An exposed strand on a protein's surface is an awkward thing to grip. Its backbone offers hydrogen bonds, but water competes for them, and when acidic, basic and greasy side chains sit side by side, a partner has to accommodate them all. That is the problem posed by our target, a glutaredoxin family protein from Chloroflexota, and the binder is an antibody Fv. Every structure and outcome here comes from computational prediction, and none has been checked by experiment.

Target sequence: MTDADGVVEVTLYERAGCHLCEAAAARLEALAVTLPMRLERVDIESDEDLHRRFLVEIPVVAVGGMVVTREPVDLEAVRAAVLAARG

Starting design: VH: QVQLVQSGAEVKKPGASVKLSCKASGFAFNFFTISWVRQAPGQGLEWMGEIRISRGTTNYAQKFQGRVTITADTSTSTAYMELSSLRSEDTAVYYCARPTNIVVYNRNGPSSGPFSSWGQGTLVTVSS VL: DIQMTQSPSSLSASVGDKVTITCHASQGINNSLAWYQQKPGKAPKPLIYAASKLLSGVPSRFSGGGSGADYTLTISSLQPEDFATYYCQQGSTLPWTFGQGTKVEIK

Predicted structure:
């Protein structure tokens, strides 16, 4: 899923106190510096449906609304999905 | 690697204009925003304005409206800031900076990310 | 415009001390708060965004907190390389605005 400028949405589903989530965030932040992507960090505790869906699976990474990886987070899968989403 | 490399120091008389450049490399320039932030000697940081490069749209701090023009040249991956009608109080180091494309969603809505990459700064001295 | 006020303007501390800097916004900013470190002659370096999220490569002795209009930066055990000026910045409402800075001096 891209916005009007061709920037790809990359979503990290996480929660506070998750050290694996913080490690995934740091790696995704590094990607966001160089790729045309927007990293959206979403705390699953902010929404009951997200909590139910993802609690036992976090960190979960979606690109354009489609889950592409979870722990261990595959950065190359994320990169490939971002590039594919742009065409 | 991401780099923002700025043009060299300038010395100007009051009433003149200055145009500074900020050459970007290591990222897809067209899909980002570039901001200009200045810092007078011994003072804090002051945001001047920005350009959303893909759209060519600008936002300026009210203090600089009418005196500042921010542009970008996508063929050279270079942003520019021009400040006119210079005064001695415009003496400062001028930075270009690129914000992150990070948003944090919490119960109260979105929270934006920081200026993650900065140029080395350009000193502009305005003296009579 | 949202005014950002830091406290204190300067402080001196010894290596190993806990240092806390506060930042007050003139209205609520919904955790859209970043902290920067700036050393003389250098551009600012981001440390924290969204009030509490550390940027990659930032030492864990730095932490951020607060909500609404009131925020803190804490250095749990001050190191010699932490001598710098620190700025908060709000990203809630244009124009983006910075605090006036806090100079941290190491004895």
């Amino acid at each position: 899923m891209t916005d009007a400028d061709g920037v790809v949405e990359v979503t990290l589903y996480e929660r506070a106190g998750c050290h694996l989530c913080e490690a995934a965030a740091a790696r995704l932040e590094a990607l966001a510096v160089t790729l045309p992507m927007r990293l959206e960090r979403v705390d699953i505790e902010s929404d009951e449906d997200l909590h139910r869906r993802f609690l036992v699976e976090i960190p979960v990474v979606a690109v354009g609304g489609m889950v592409v990886t979870r722990e261990p987070v595959d950065l190359e899968a994320v990169r490939a999905a971002v590039l594919a989403a742009r065409g | 690697q991401v780099q923002l490399v700025q043009s060299g120091a300038e010395v100007k008389k009051p009433g003149a204009s200055v145009k500074l450049s900020c050459k970007a490399s290591g990222f897809a320039f067209n899909f980002f925003t570039i901001s200009w932030v200045r810092q007078a000697p011994g003072q804090g940081l002051e945001w001047m304005g920005e350009i959303r490069i893909s759209r060519g749209t600008t936002n300026y701090a009210q203090k600089f409206q009418g005196r500042v023009t921010i542009t970008a040249d996508t063929s050279t991956s270079t942003a520019y800031m021009e400040l006119s009608s210079l005064r001695s109080e415009d003496t400062a180091v001028y930075y270009c900076a690129r914000p992150t494309n990070i948003v944090v969603y919490n119960r109260n809505g979105p929270s934006s990310g920081p200026f993650s990459s900065w140029g080395q700064g350009t000193l502009v001295t305005v003296s009579s | 415009d949202i005014q950002m006020t830091q406290s204190p303007s300067s402080l001196s501390a010894s290596v190993g001390d806990k240092v806390t800097i506060t930042c007050h916004a003139s209205q609520g900013i919904n955790n859209s708060l970043a902290w920067y470190q700036q050393k003389p002659g250098k551009a600012p370096k981001p440390l924290i965004y969204a009030a509490s999220k550390l940027l990659s490569g930032v030492p864990s002795r730095f932490s951020g907190g607060g909500s609404g209009a009131d925020y803190t930066l804490t250095i749990s055990s001050l190191q010699p390389e932490d001598f710098a000026t620190y700025y908060c910045q709000q990203g809630s409402t244009l124009p983006w605005t910075f605090g006036q800075g806090t100079k941290v001096e190491i004895k």

Numbering runs sequentially along each chain rather than following an antibody scheme. Binder residues and edits are marked VH or VL, and unmarked residues belong to the target.

At the start, CDR-H3 pairs backbone to backbone with the target strand at Leu39 and Arg41. CDR-H1 rests on Val7 and Pro36, CDR-H2 surrounds Asp5 in a loop, and VL approaches Glu29 and Arg41. Each candidate is built on the best design so far, the working design, and compared with it.

## Candidate 1: Along CDR-H3

What does VH Val103→Thr/Arg107→Gly do to the paired loop?

Result: Predicted affinity falls sharply, and the starting design stays.

VH Val103 packs on Arg38 while its backbone bonds to Leu39 and Arg41, and VH Arg107 reaches Ser46 and the backbone of Glu45. Threonine adds polarity, and glycine removes a side chain altogether. The candidate has no reliable modelled structure, and the two effects cannot be separated.

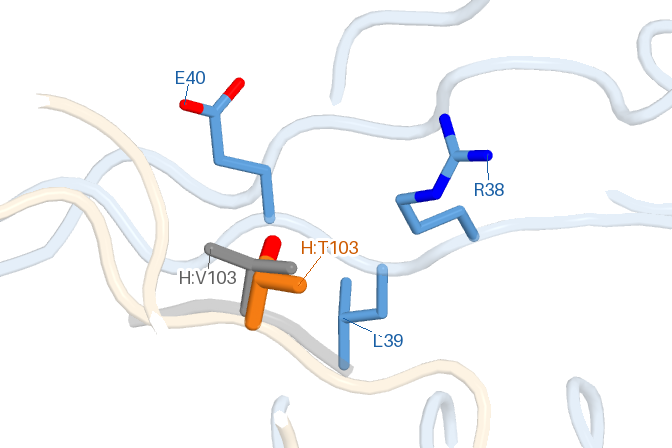
VH Val103→Thr beside Arg38, Leu39 and Glu40, with the old side chain gray, the new one orange and target residues blue. Throughout, dashed lines are the polar contacts of just the one model drawn; the text counts only contacts that most of the models share.

## Candidate 2: Across the heavy-chain loops

How does VH Phe31→His/Arg52→His/Arg55→Trp/Tyr105→Asp fare?

Result: The set is predicted to impair binding severely and is dropped.

VH Phe31 covers Val7 and Pro36, both arginines form salt bridges with Asp5, and VH Tyr105 lies on Glu40 and Val42. No dependable pose emerges afterwards. Removing positive charge near Asp5 while adding negative charge near Glu40 is a plausible cause.

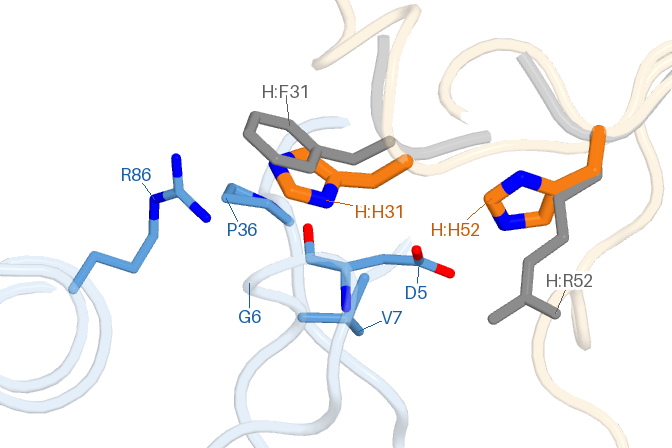
VH Phe31→His/Arg52→His, laid onto the earlier design's pose, near Asp5, Val7, Pro36 and Arg86.

## Candidate 3: Side-chain bulk in CDR-H3

What follows from VH Ile102→Gly/Tyr105→Phe?

Result: Predicted affinity decreases steeply, so neither edit is kept.

VH Ile102 nestles against Glu29, Leu39 and Arg41. Glycine gives up that bulk and loosens the backbone, a bigger chemical change than losing the hydroxyl of VH Tyr105 beside Glu40. It is the likelier culprit, though the candidate's placement is too uncertain to tell.

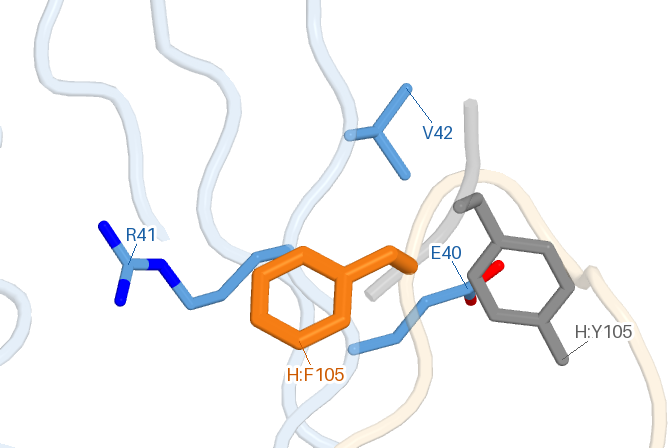
VH Tyr105→Phe beside Glu40, Arg41 and Val42.

## Candidate 4: CDR-H1 with CDR-H3

Where does VH Phe31→Tyr/Val103→Thr/Tyr105→Arg/Pro110→Ile lead?

Result: Predicted affinity rises, and this becomes the working design.

VH Tyr31 keeps the ring on Val7 and Pro36 and adds a hydrogen bond to Arg86. VH Arg105 forms a salt bridge with Glu40, still touches Val42, and extends the backbone pairing to Asp43. VH Thr103 loses the Arg38 contact but stays paired, while VH position 110 has no lasting contact either way. The new polar bonds may explain the gain, but this candidate cannot divide the credit.

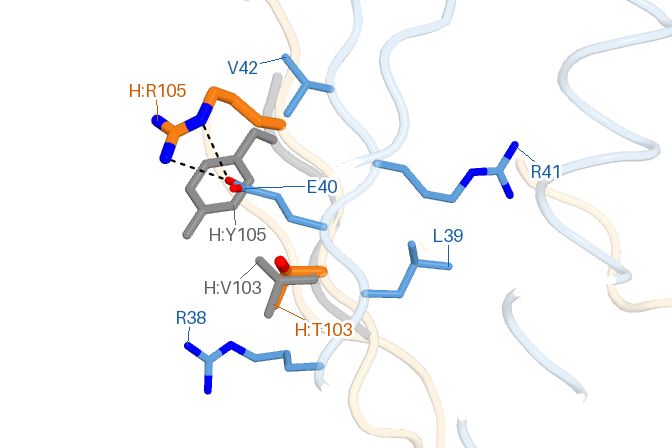
VH Tyr105→Arg/Val103→Thr along the target strand from Arg38 to Val42.

## Candidate 5: Positions 31 and 105

What happens with VH Tyr31→Ile/Arg105→Gln?

Result: The pair is predicted to impair binding and is set aside.

Isoleucine still covers Val7 and Pro36, and glutamine preserves the backbone pairing and the Val42 contact. The hydrogen bond to Arg86 and the salt bridge to Glu40 disappear, suggesting that one or both add something beyond packing.

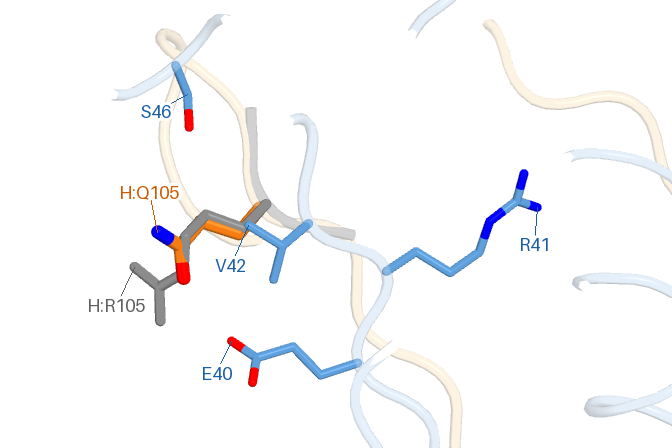
VH Arg105→Gln near Glu40, Arg41, Val42 and Ser46.

## Candidate 6: Arginines in CDR-H2 and CDR-H3

How does the complex respond to VH Arg55→Tyr/Arg105→Asp?

Result: Predicted affinity falls a long way, and the working design stands.

The arginines pair with Asp5 and Glu40, respectively. Neither replacement can supply those salt bridges, and aspartate would face a like charge at Glu40. Repulsion is a reasonable guess, but there is no trustworthy pose to confirm it.

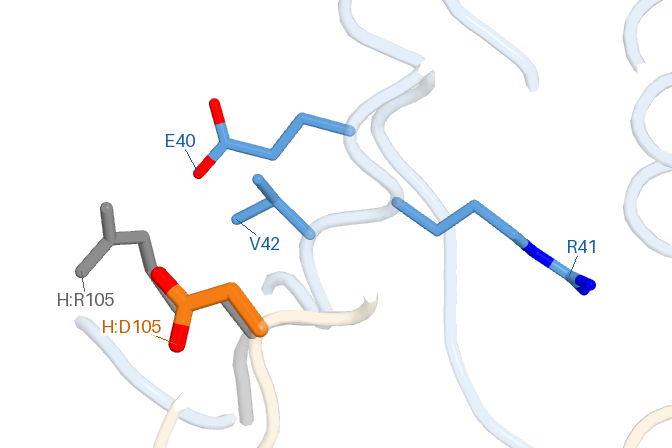
VH Arg105→Asp beside Glu40, Arg41 and Val42.

## Candidate 7: Position 105 alone

What does the reversion VH Arg105→Tyr do by itself?

Result: Predicted affinity decreases sharply, so arginine stays.

Tyrosine packs on Glu40 and Val42 and keeps the backbone bonds to Arg41 and Asp43, but it cannot form the salt bridge. CDR-H1 also shifts, with VH Phe27 and VH Ala28 letting go of Val33. This isolated edit supports a preference for positive charge opposite Glu40, although the shift may contribute.

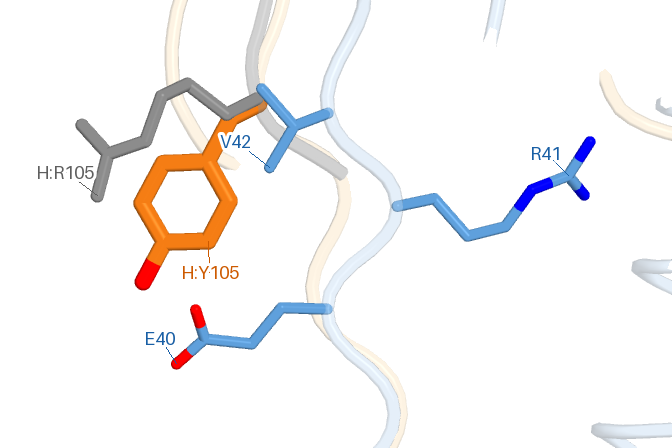
VH Arg105→Tyr next to Glu40, Arg41 and Val42.

## Candidate 8: A ring beside the helix

What comes of VH Phe32→His in CDR-H1?

Result: The edit is predicted to improve binding and joins the working design.

Phenylalanine packs on Val33, whereas the smaller, more polar histidine only grazes Ala32 and Val33. VH Arg55 also loses its packing against Asp5. These contacts do not explain the gain.

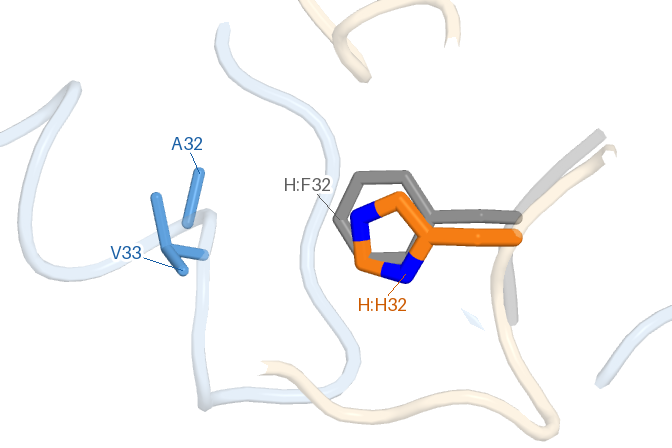
VH Phe32→His beside Ala32 and Val33.

## Candidate 9: Both chains together

How does VH Ile102→Leu/Thr103→His/Ile110→Leu fare together with VL Tyr49→Glu?

Result: The combination is predicted to impair binding greatly and is discarded.

Beforehand, VH Ile102 touches Glu29, VH Thr103 pairs with the strand, and VH Ile110 makes no steady contact. Framework residue VL Tyr49 hydrogen-bonds to Glu29 and Arg41. Glutamate there might repel Glu29, and losing the strand-friendly, β-branched residues at VH 102 and 103 might disturb the pairing. With no credible structure, both remain guesses.

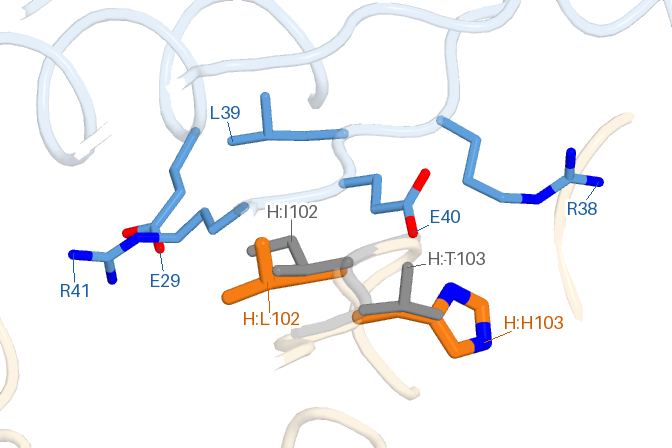
VH Thr103→His/Ile102→Leu near Glu29 and the strand from Arg38 to Arg41.

## Candidate 10: CDR-H1 with CDR-H2

What is the effect of VH Ala28→Ser/Arg55→Leu?

Result: Predicted affinity is essentially unchanged, and the edits are not adopted.

Serine keeps alanine's contacts with Val33 and Thr34 and adds a hydrogen bond to the Val33 backbone. Leucine rests on Asp5 without the salt bridge, and VH Ser54 loses hold of Asp5 too. Either gain and loss cancel, or these contacts matter little.

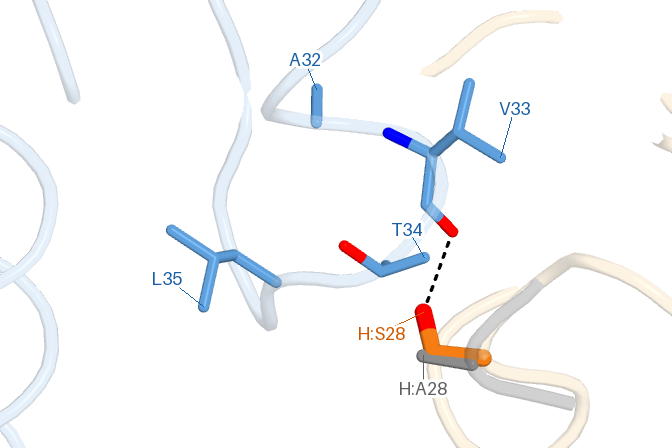
VH Ala28→Ser beside Ala32, Val33, Thr34 and Leu35.

## Candidate 11: Charge at position 31

What does VH Tyr31→Arg do?

Result: Predicted affinity falls, and tyrosine remains.

Tyrosine lies against Val7, Pro36 and Arg86 and hydrogen-bonds to the last of these. Arginine instead contacts Asp5, bonding to its backbone, and brings positive charge close to Arg86. VH Phe27 and VH Ala28 slip off the helix as well. Lost packing and charge repulsion probably outweigh the new bond.

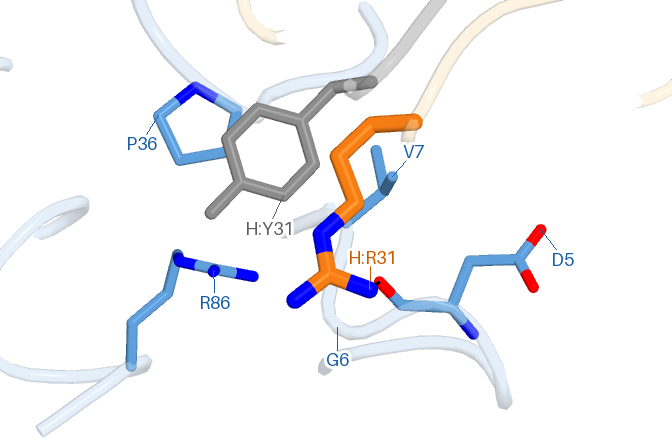
VH Tyr31→Arg among Asp5, Gly6, Val7, Pro36 and Arg86.

## Candidate 12: Positions 27 and 54

How does VH Phe27→Gly/Ser54→Glu turn out?

Result: These edits are predicted to impair binding, and both are left behind.

Glycine retains only a trace of phenylalanine's contact with Val33. Glutamate still touches Asp5, but it loses serine's hydrogen bond and places one acid beside another. Either change could be responsible.

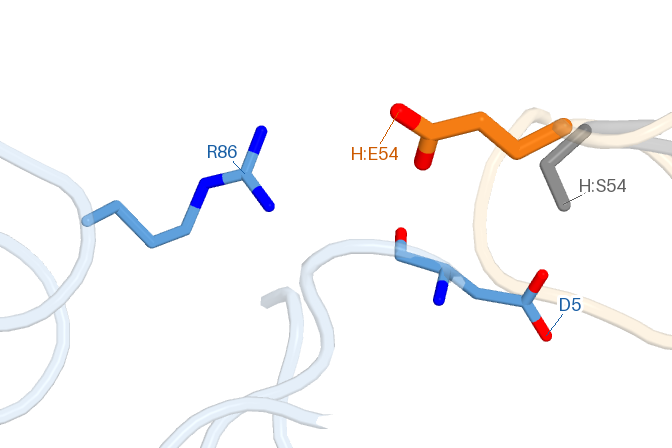
VH Ser54→Glu near Asp5 and Arg86.

## Candidate 13: The edge of CDR-L2

What does VL Ser56→Lys change?

Result: Predicted affinity holds about level, and serine stays.

Serine just brushes Ala26 on the helix, and lysine finds no consistent partner despite the nearby Glu29. An added charge seems to earn little unless it settles against an opposite one.

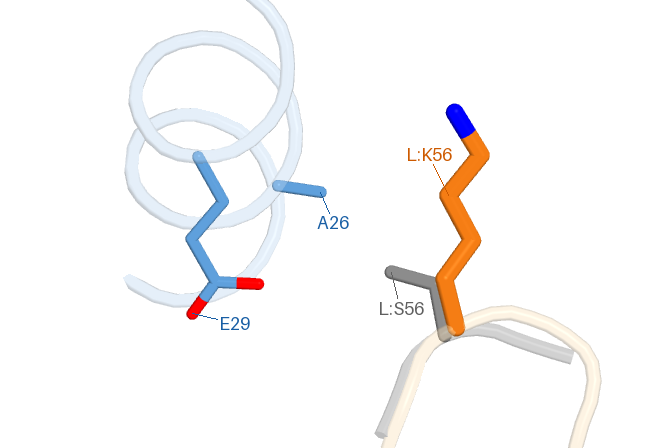
VL Ser56→Lys near Ala26 and Glu29.

## Candidate 14: CDR-H3 with CDR-L2

What happens when VH Thr100→Ser accompanies VL Lys53→Tyr?

Result: Predicted affinity increases, and both edits enter the working design.

VL Lys53 forms a salt bridge with Glu14 but sits close to the positive Arg41. Tyrosine gives up the bridge and packs on Arg41 without repelling it, apparently a worthwhile trade. VH position 100 has no regular target contact before or after, though an indirect contribution remains possible.

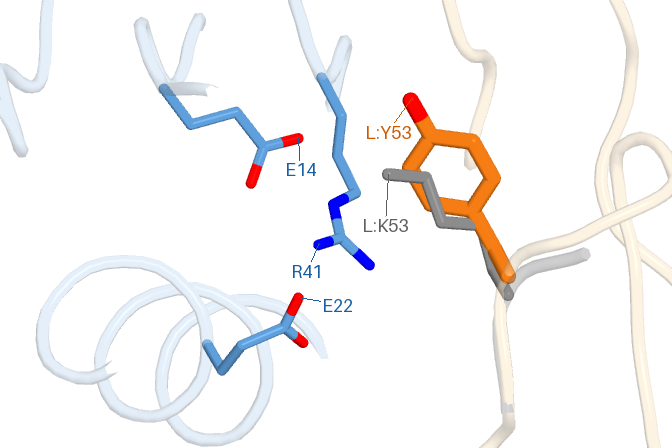
VL Lys53→Tyr near Glu14, Glu22 and Arg41.

## Candidate 15: Hydroxyls in CDR-H3

Where does VH Val104→Ser/Arg107→Thr take the design?

Result: Predicted affinity falls steeply, so the pair is dropped.

Valine makes only glancing contact with Arg41, and serine gains a hydrogen bond to its backbone. However, threonine loses arginine's contact with Ser46, and both VH Arg105 and VH Asn106 disengage from Asp43. Fraying at this end of the paired loop may cost more than the new bond supplies.

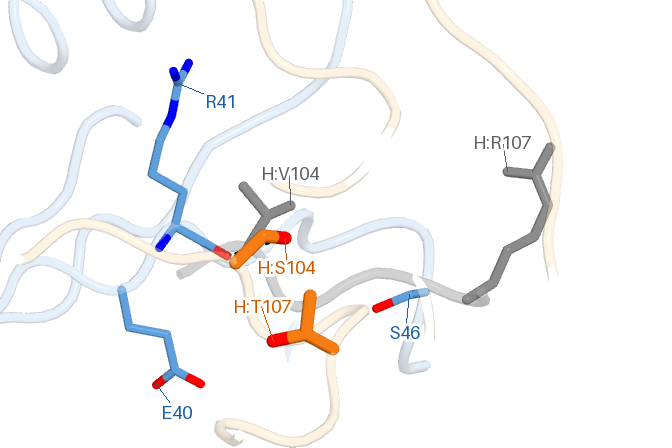
VH Val104→Ser/Arg107→Thr near Glu40, Arg41 and Ser46.

## Candidate 16: Size at position 53

What does VL Tyr53→Ala do on its own?

Result: Predicted affinity decreases, and tyrosine is retained.

Alanine scarcely reaches Arg41, and renewed packing there by VH Val104 does not compensate. Since alanine is also uncharged, the ring itself appears to contribute, beyond any relief from lysine's repulsion.

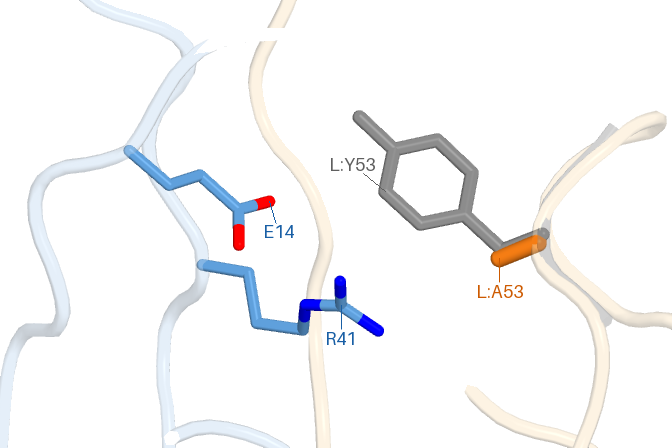
VL Tyr53→Ala near Glu14 and Arg41.

## Candidate 17: Nonpolar side chains in CDR-H3

How does VH Asn106→Leu/Arg107→Met fare?

Result: The substitutions are predicted to impair binding and are not carried forward.

Asparagine touches Asp43 and arginine touches Ser46, but neither replacement holds a contact. VH Arg105 again loses its backbone bond to Asp43, even as VH Arg52 gains a salt bridge with Asp3. Greasy side chains seem a poor match for this polar stretch.

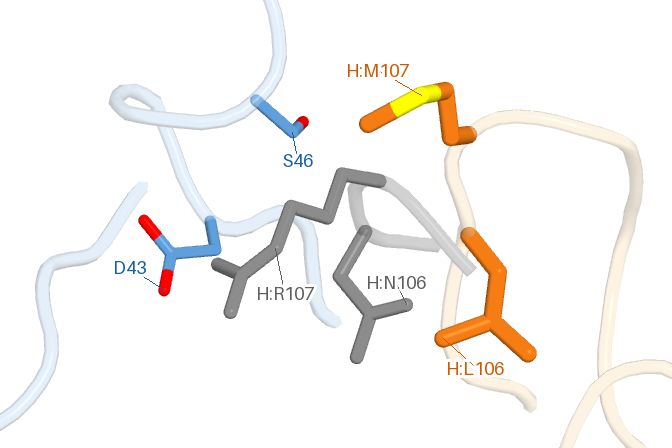
VH Arg107→Met/Asn106→Leu near Asp43 and Ser46.

## What this target wants

The best design is candidate 14, which carries VH Phe31→Tyr/Phe32→His/Thr100→Ser/Val103→Thr/Tyr105→Arg/Pro110→Ile and VL Lys53→Tyr. Its predicted affinity is far above that of the starting design, and its interface is modelled with confidence.

Final design: VH: QVQLVQSGAEVKKPGASVKLSCKASGFAFNYHTISWVRQAPGQGLEWMGEIRISRGTTNYAQKFQGRVTITADTSTSTAYMELSSLRSEDTAVYYCARPSNITVRNRNGISSGPFSSWGQGTLVTVSS VL: DIQMTQSPSSLSASVGDKVTITCHASQGINNSLAWYQQKPGKAPKPLIYAASYLLSGVPSRFSGGGSGADYTLTISSLQPEDFATYYCQQGSTLPWTFGQGTKVEIK

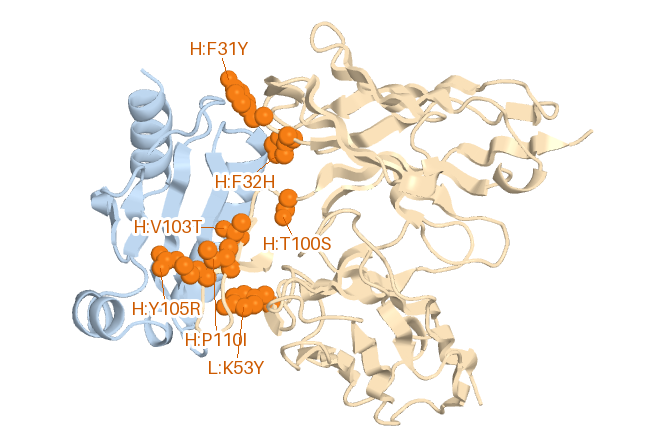
The whole final complex, with the target pale blue, the binder pale orange and side chains that differ from the start as orange spheres.

The predictions favor a CDR-H3 that pairs with the target strand from Leu39 to Asp43, with arginine at VH 105 facing Glu40. They also favor tyrosine at VH 31, covering Val7 and Pro36 while bonding to Arg86, and tyrosine at VL 53, lying against Arg41. Histidine is preferred over phenylalanine at VH 32, for reasons the contacts leave open.

Evidence elsewhere comes from combined edits and is softer. It supports keeping β-branched residues at VH 102 to 104, polar VH Asn106 and VH Arg107 toward Asp43 and Ser46, VH Phe27 on Val33, and VL Tyr49 between Glu29 and Arg41. VH Arg52, VH Ser54 and VH Arg55 complement Asp5, although the last appears replaceable in at least one setting.

The predictions argue against placing acids opposite Glu40 or Asp5, bringing positive charge close to Arg86 or Arg41, and shrinking side chains that pack on the target. They also caution against buying a new hydrogen bond at the expense of the strand pairing or CDR-H1's hold on the helix.